# Designing a minibinder against RlpA

The target is the endolytic peptidoglycan transglycosylase RlpA from Acetobacteraceae.

Target sequence: MNQAAAAERKAATQQQPQRAQQAKPQRGKASYYAPKFNGRRMANGRPFNPNANNAAHKTLPLGTTAQVTNLQNGRTAEVKVEDRGPFVPGRVIDVSPRTAEQLGMKREGTVPVEVRPLQVPDRDERVAAR

Starting binder sequence: DEAELRAAFAAFIARLEAGEESIEAVAREMARFYRRNRRRLGDSALAMKFERFLFSVFSPREYDRLMRE

Here is the predicted structure of the unmutated complex.
């Protein structure tokens, strides 16, 4: 048994989402990356891949996995926070075009969502991010 | 040097969060700042932060026009 409640108040998480327990589900608008950003460097130093589950969030630790729910149609997708932003007020996450397809949001461009953190990476992984 | 550019970005975001200026007005100022510093920013993650914000506020044609000025 792992004491997921131990140690870090916000930084490290183990197999249990202790740090995700501190990150409440967040509601706002989601949009998706424009094609022009294919291959551009994300906040974690890796190239953006429009066919992967890359996502941008202002404050969740890089490496966090999260579930995104399109509140208009109930579809969900799992994403990995690898970038920062969006910075437009009222928007809480940008997803890849692939994820936008999974969420059924490509036509609308922006949709209301709920973002629920699932797992936050260890401190060592976060130190490696830019 | 890079610290200066990061601080400028943070200042723009703080102005947006304060909500006392129009988003478009701040974004135009950000566009001028980004364009003047494009060589210093290169293909960095910070450059992408600027571009993604600007591209989300301006239409693609307007964005391209701003980047050519």
């Amino acid at each position: 048994m792992n004491q997921a409640a131990a140690a870090e108040r916000k930084a490290a998480t183990q197999q249990q989402p202790q740090r995700a327990q501190q990150a409440k589900p967040q509601r706002g608008k989601a949009s998706y990356y424009a094609p022009k950003f294919n291959g551009r460097r994300m906040a974690n130093g890796r190239p953006f891949n429009p066919n992967a589950n890359n996502a941008a969030h202002k404050t969740l630790p890089l490496g966090t996995t999260a579930q995104v729910t399109n509140l208009q149609n109930g579809r969900t997708a799992e994403v990995k926070v690898e970038d920062r932003g969006p910075f437009v007020p009222g928007r809480v996450i940008d997803v890849s075009p692939r994820t936008a397809e999974q969420l059924g949001m490509k036509r609308e461009g922006t949709v209301p969502v709920e973002v629920r953190p699932l797992q936050v990476p260890d401190r060592d992984e976060r130190v490696a991010a830019r | 040097d890079e610290a200066e550019l990061r601080a400028a970005f943070a200042a723009f975001i703080a102005r947006l969060e304060a909500g006392e200026e129009s988003i478009e007005a701040v974004a135009r100022e950000m566009a001028r700042f980004y364009r003047r510093n494009r060589r210093r920013l290169g293909d960095s993650a910070l450059a992408m932060k600027f571009e993604r914000f600007l591209f989300s506020v301006f239409s693609p044609r307007e964005y391209d026009r701003l980047m050519r000025e």

All structures and outcomes here are computed rather than measured, so each effect reflects a prediction about the interface.

## Helix 3 and the target's charged residues

What does the swap R52L, in helix 3 of the binder, do to the starting design, our first baseline?

Result: Predicted binding is far weaker. Arginine lies against the target's Y33 and F37, forms salt bridges with D83 and D94, and hydrogen-bonds to the backbone of R84. Leucine keeps the aromatic contacts but has no polar tip, and losing all three polar links probably explains the drop. R52 stays.

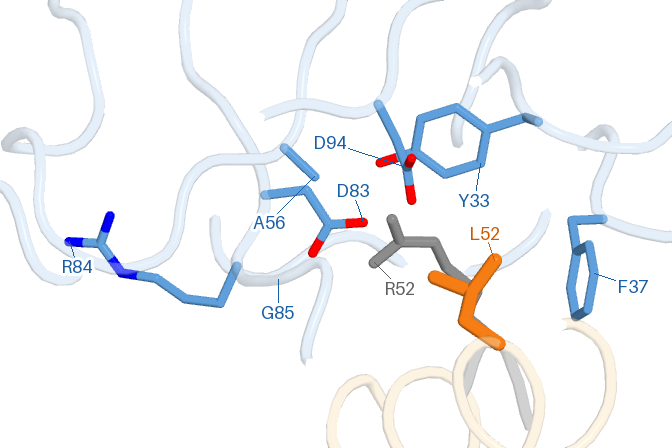
R52L is shown near the target's Y33, F37, D83, R84 and D94, with the old side chain gray, the new one orange and target residues blue. Each close-up shows one of several predicted models, with close polar atoms joined by dashes; only those that persist from model to model count as bonds in the text.

One turn along the helix, how does F55D fare?

Result: This mutant is a better predicted binder and becomes the baseline. Phenylalanine rests on the target's A34, K36 and F37. Aspartate gives up A34, still touches the other two and forms a salt bridge with K36. In this setting, the charge pair seems to more than repay the loss of the ring.

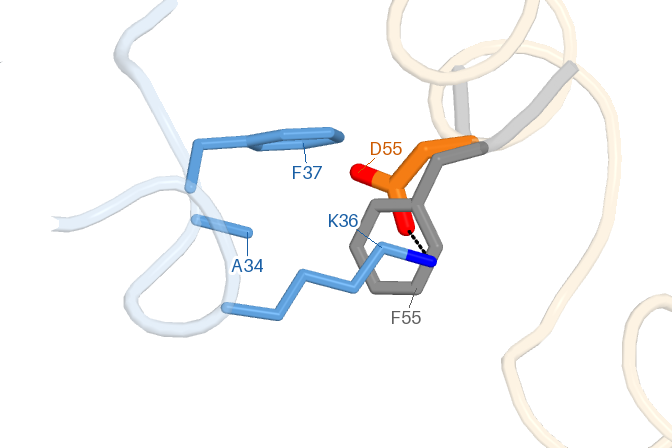
F55D is shown with the target's A34, K36 and F37.

What happens with S56D at the neighboring position?

Result: Predicted binding is stronger, and the baseline now carries both D55 and D56. Serine only grazes the target's V88 and R91, whereas aspartate sits against V88 and forms a salt bridge with R91. It also comes close to the target's negatively charged D94, but the attraction to R91 apparently outweighs that repulsion.

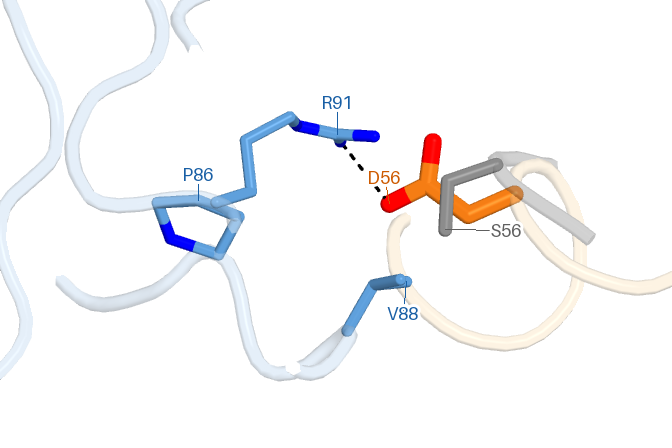
S56D is shown with the target's P86, V88 and R91.

## Helices 1 to 3 and the target's aromatic surfaces

How does the design respond to R6Q in helix 1?

Result: Predicted binding is essentially unchanged. Arginine has no consistent partner on the target, while glutamine touches R130, the target's last residue. A chain end is often mobile, which may be why this contact adds little. The swap is not kept.

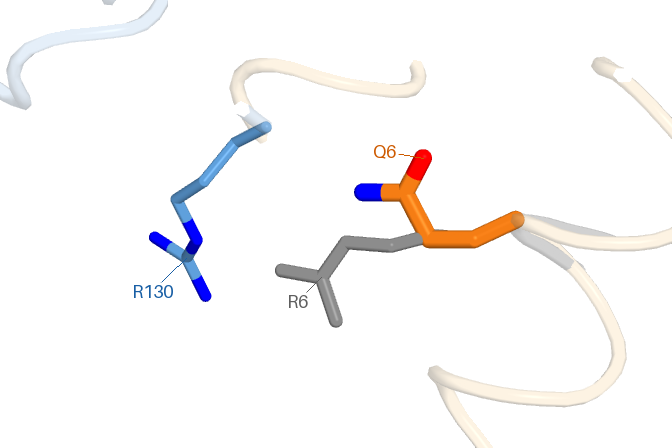
R6Q is shown with the target's R130.

What comes of I23E+M48L, in helices 2 and 3?

Result: The mutant is a much poorer predicted binder and is set aside. Position 23 still touches the target's P89, though with a charged side chain in place of a hydrophobic one. At position 48, leucine keeps methionine's contacts with the target's F37 and R40 but misses Y33. A charge against proline, or a branched side chain replacing a flexible one, could be costly. These modest contact changes do not settle the cause, and neither swap is tested alone.

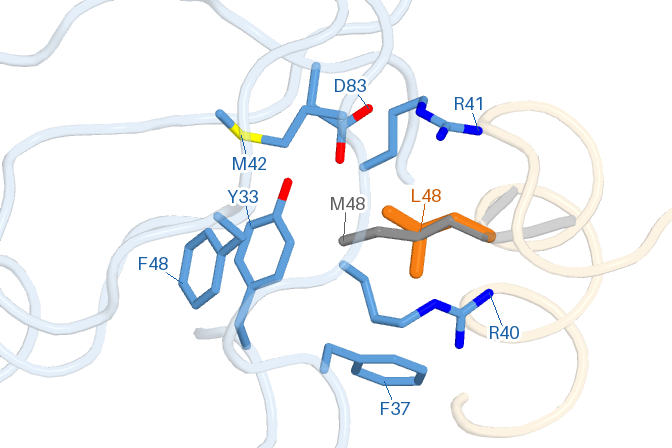
M48L is shown with target residues including Y33, F37, R40 and M42.

Back in helix 3, what is the effect of D55L?

Result: The swap gives weaker predicted binding, so D55 remains. Leucine touches the target's K36 and F37, but cannot form aspartate's salt bridge with K36. Nor does it reach A34, as the original phenylalanine does. It plausibly falls short because it offers neither the charge nor the broader surface.

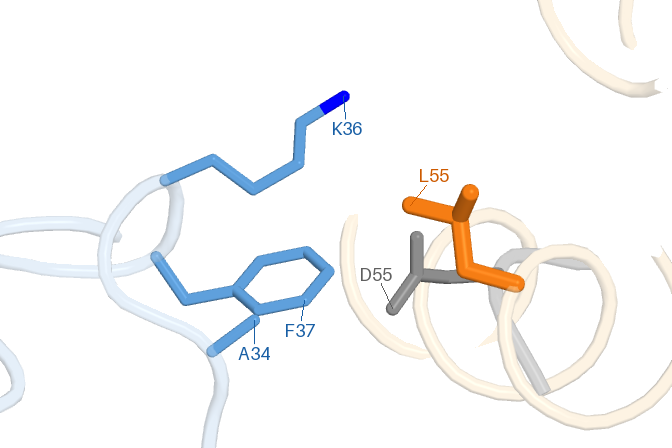
D55L is shown with the target's A34, K36 and F37.

And how does F9V+D55N, spanning helices 1 and 3, compare with the baseline?

Result: Predicted binding is much weaker, and neither swap is kept. In the baseline, the binder's F9 leans on the target's F87, while D55 pairs with K36 and touches F37. The mutant cannot be placed reliably on the target, so its contacts are unknown. Valine removes an aromatic ring and asparagine removes a charge, and either or both could be responsible.

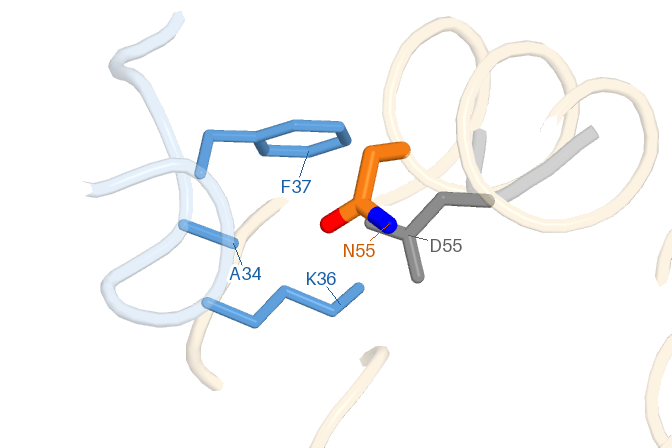
D55N is shown with the target's A34, K36 and F37.

## Helix 3, the loop before it and helix 1

What does S44H do in the binder loop leading into helix 3?

Result: This is a poorer predicted binder, and serine stays. Serine brushes the target's R40 and R41, while histidine brushes only R41. So faint a change does not explain the outcome, although a bulky ring might fit the loop less comfortably.

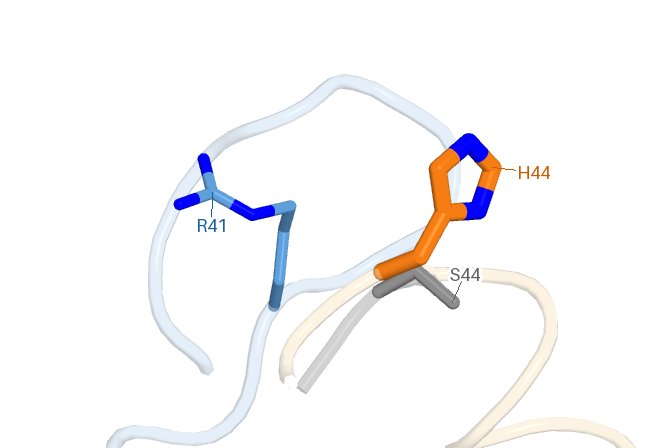
S44H is shown with the target's R41.

How does E51W, in helix 3, turn out?

Result: Predicted binding stays about the same, and the baseline stands. Glutamate touches the target's F37 and forms a salt bridge with R40. Tryptophan lies against both without the charge pair, and the binder's D43 now forms a salt bridge with R40 instead. That exchange may compensate, or the original bridge may simply contribute little.

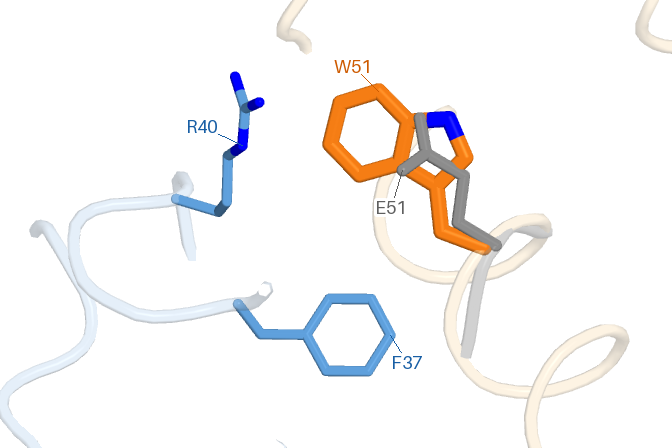
E51W is shown with the target's F37 and R40.

What about D56F, further along the same helix?

Result: Predicted binding becomes far weaker, so D56 is retained. Phenylalanine contacts the target's V88 and R91 and removes the like-charge encounter with D94, but it also loses the salt bridge to R91. Together with the gain from S56D, this suggests that the site rewards a compact negative side chain more than hydrophobic bulk.

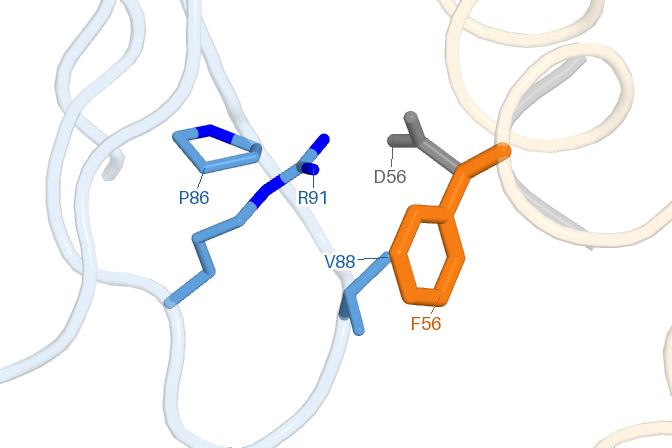
D56F is shown with the target's P86, V88 and R91.

What follows from L16A+K49Q, in helices 1 and 3?

Result: The pair makes a better predicted binder, and both swaps join the baseline. Leucine 16 only skims the target's F87, and alanine has no lasting target contact. Glutamine 49 lies against the target's R84 and F87, as lysine does. Nearby, the binder's M48 trades its contact with Y33 for one with M42. Removing a positive charge beside R84 could ease repulsion, but the gain cannot be assigned to either swap alone.

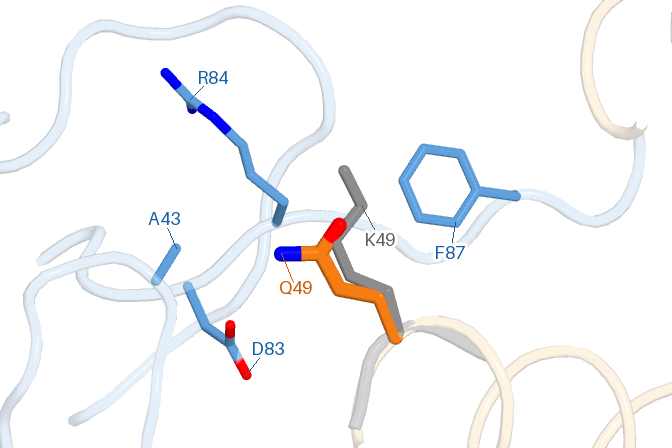
K49Q is shown with the target's A43, D83, R84 and F87.

Returning to the loop, what does D43N do?

Result: The mutant is a comparable predicted binder and is not carried forward. Aspartate and asparagine both make only glancing contact with the target's R40 and R41. With no steady salt bridge here in the baseline, removing the charge presumably costs little.

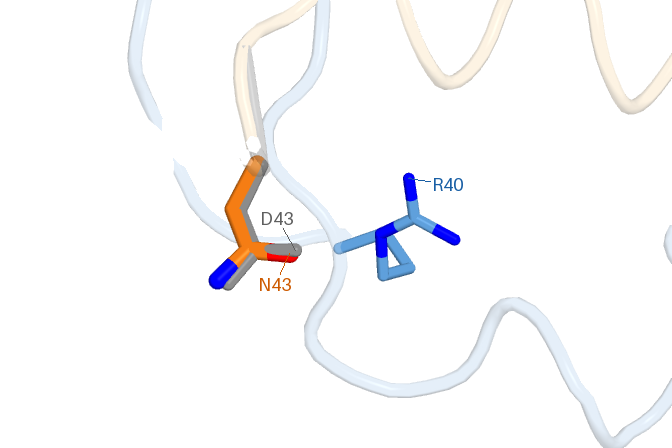
D43N is shown with the target's R40.

## The face around the target's K36 and F37

In helix 4, how does Y63L fare?

Result: There is no clear change in predicted binding, and Y63 stays. Tyrosine rests against the target's K36, whereas leucine scarcely reaches it. This contact therefore appears to be a minor part of the interface.

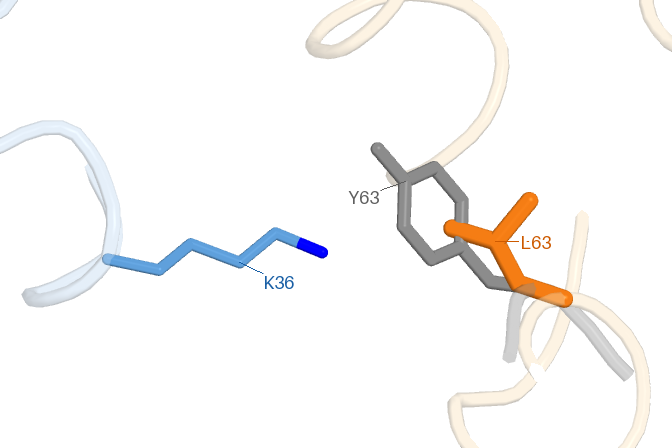
Y63L is shown with the target's K36.

What happens when helix 3 carries E51S?

Result: Predicted binding holds about level, so the baseline keeps E51. Serine still touches the target's F37 but loses the salt bridge with R40. Elsewhere, the binder's D43 gains a backbone hydrogen bond with R41, M48 shifts from M42 to Y33, and I23 loses contact with P89. Since both tryptophan and serine are tolerated, the bridge from position 51 seems dispensable, perhaps because its neighbors can adjust.

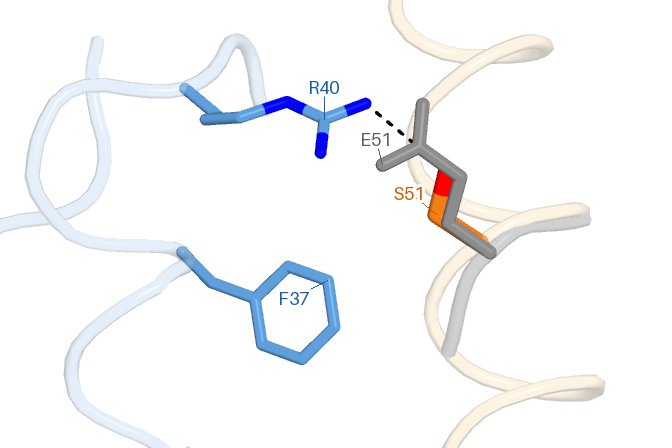
E51S is shown with the target's F37 and R40.

How does D55F, which restores the starting residue, compare with the present baseline?

Result: The two are similar predicted binders, and D55 is kept. Phenylalanine loses the salt bridge with the target's K36, but touches K36 and F37 and regains A34. The earlier advantage of aspartate does not reappear now that the binder also carries S56D, L16A and K49Q. Either a charge pair or broad aromatic contact can apparently serve here, with the balance depending on the rest of the design.

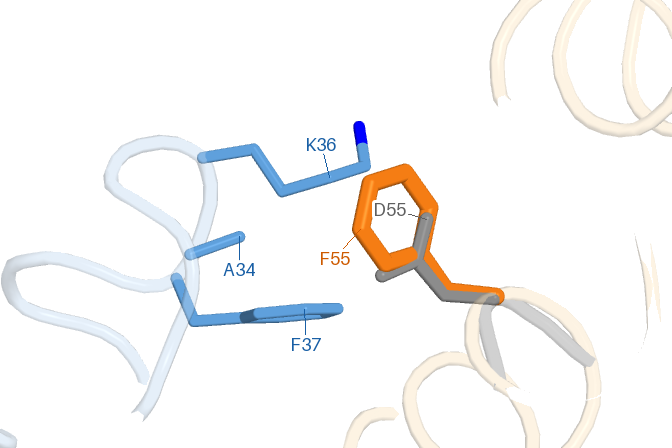
D55F is shown with the target's A34, K36 and F37.

What is the effect of R52E in the same helix?

Result: This mutant is a poorer predicted binder, so R52 stays. Glutamate keeps the contacts with the target's Y33 and F37, but loses both salt bridges and the hydrogen bond to the R84 backbone. It also puts a negative charge near D83, while the binder's M48 moves from M42 to Y33. As with leucine, the loss of arginine's polar network is the likely cause. The drop is smaller than for R52L, but the baselines differ, so the two replacements cannot be ranked directly.

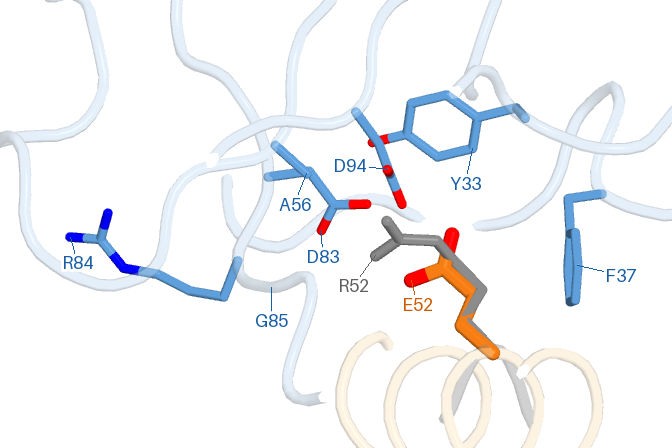
R52E is shown with target residues including Y33, F37, D83, R84 and D94.

## The complete interface

The best design carries L16A+K49Q+F55D+S56D. It is a far better predicted binder than the starting design, and its interface is modelled with confidence.

Final binder sequence: DEAELRAAFAAFIARAEAGEESIEAVAREMARFYRRNRRRLGDSALAMQFERFLDDVFSPREYDRLMRE

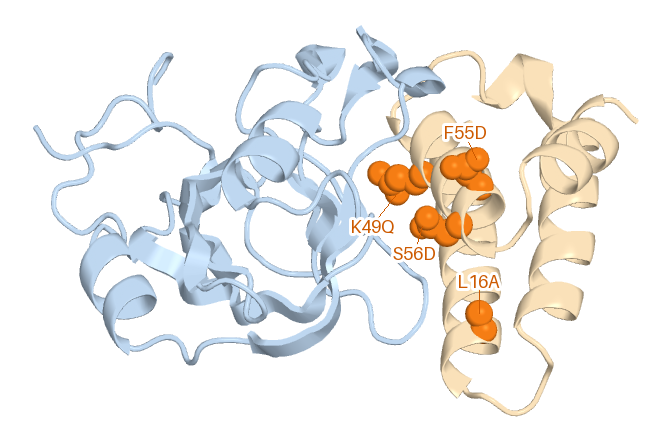
The whole final complex is shown with the target pale blue, the binder pale orange and the side chains that differ from the start as orange spheres.

The predictions favor a binder whose helix 3 matches the target's charges at two main positions. Position 52 wants arginine, which lies against Y33 and F37 while reaching D83, D94 and the R84 backbone. Position 56 wants aspartate, paired with R91. At position 55, aspartate paired with K36 is favored over leucine, though phenylalanine does about as well in the final background. Neutral glutamine at 49, beside the target's R84, is favored together with alanine at 16.

Around these sits a layer of hydrophobic contacts. The binder's F9, I13 and F53 meet the target's F87, I23 meets P89, and M48 meets F37, R40 and M42. None is tested alone, so keeping them is the cautious choice. The same goes for the binder's E17, which forms a salt bridge with K58 in the final model. Positions 6, 43, 51 and 63 tolerate the swaps tried.

The predictions argue against leucine or glutamate at 52, phenylalanine at 56, leucine at 55 and histidine at 44, and against the pairs I23E+M48L and F9V+D55N. Above all, they favor keeping the charge pairs at 52 and 56, where hydrophobic contact alone is a poor substitute.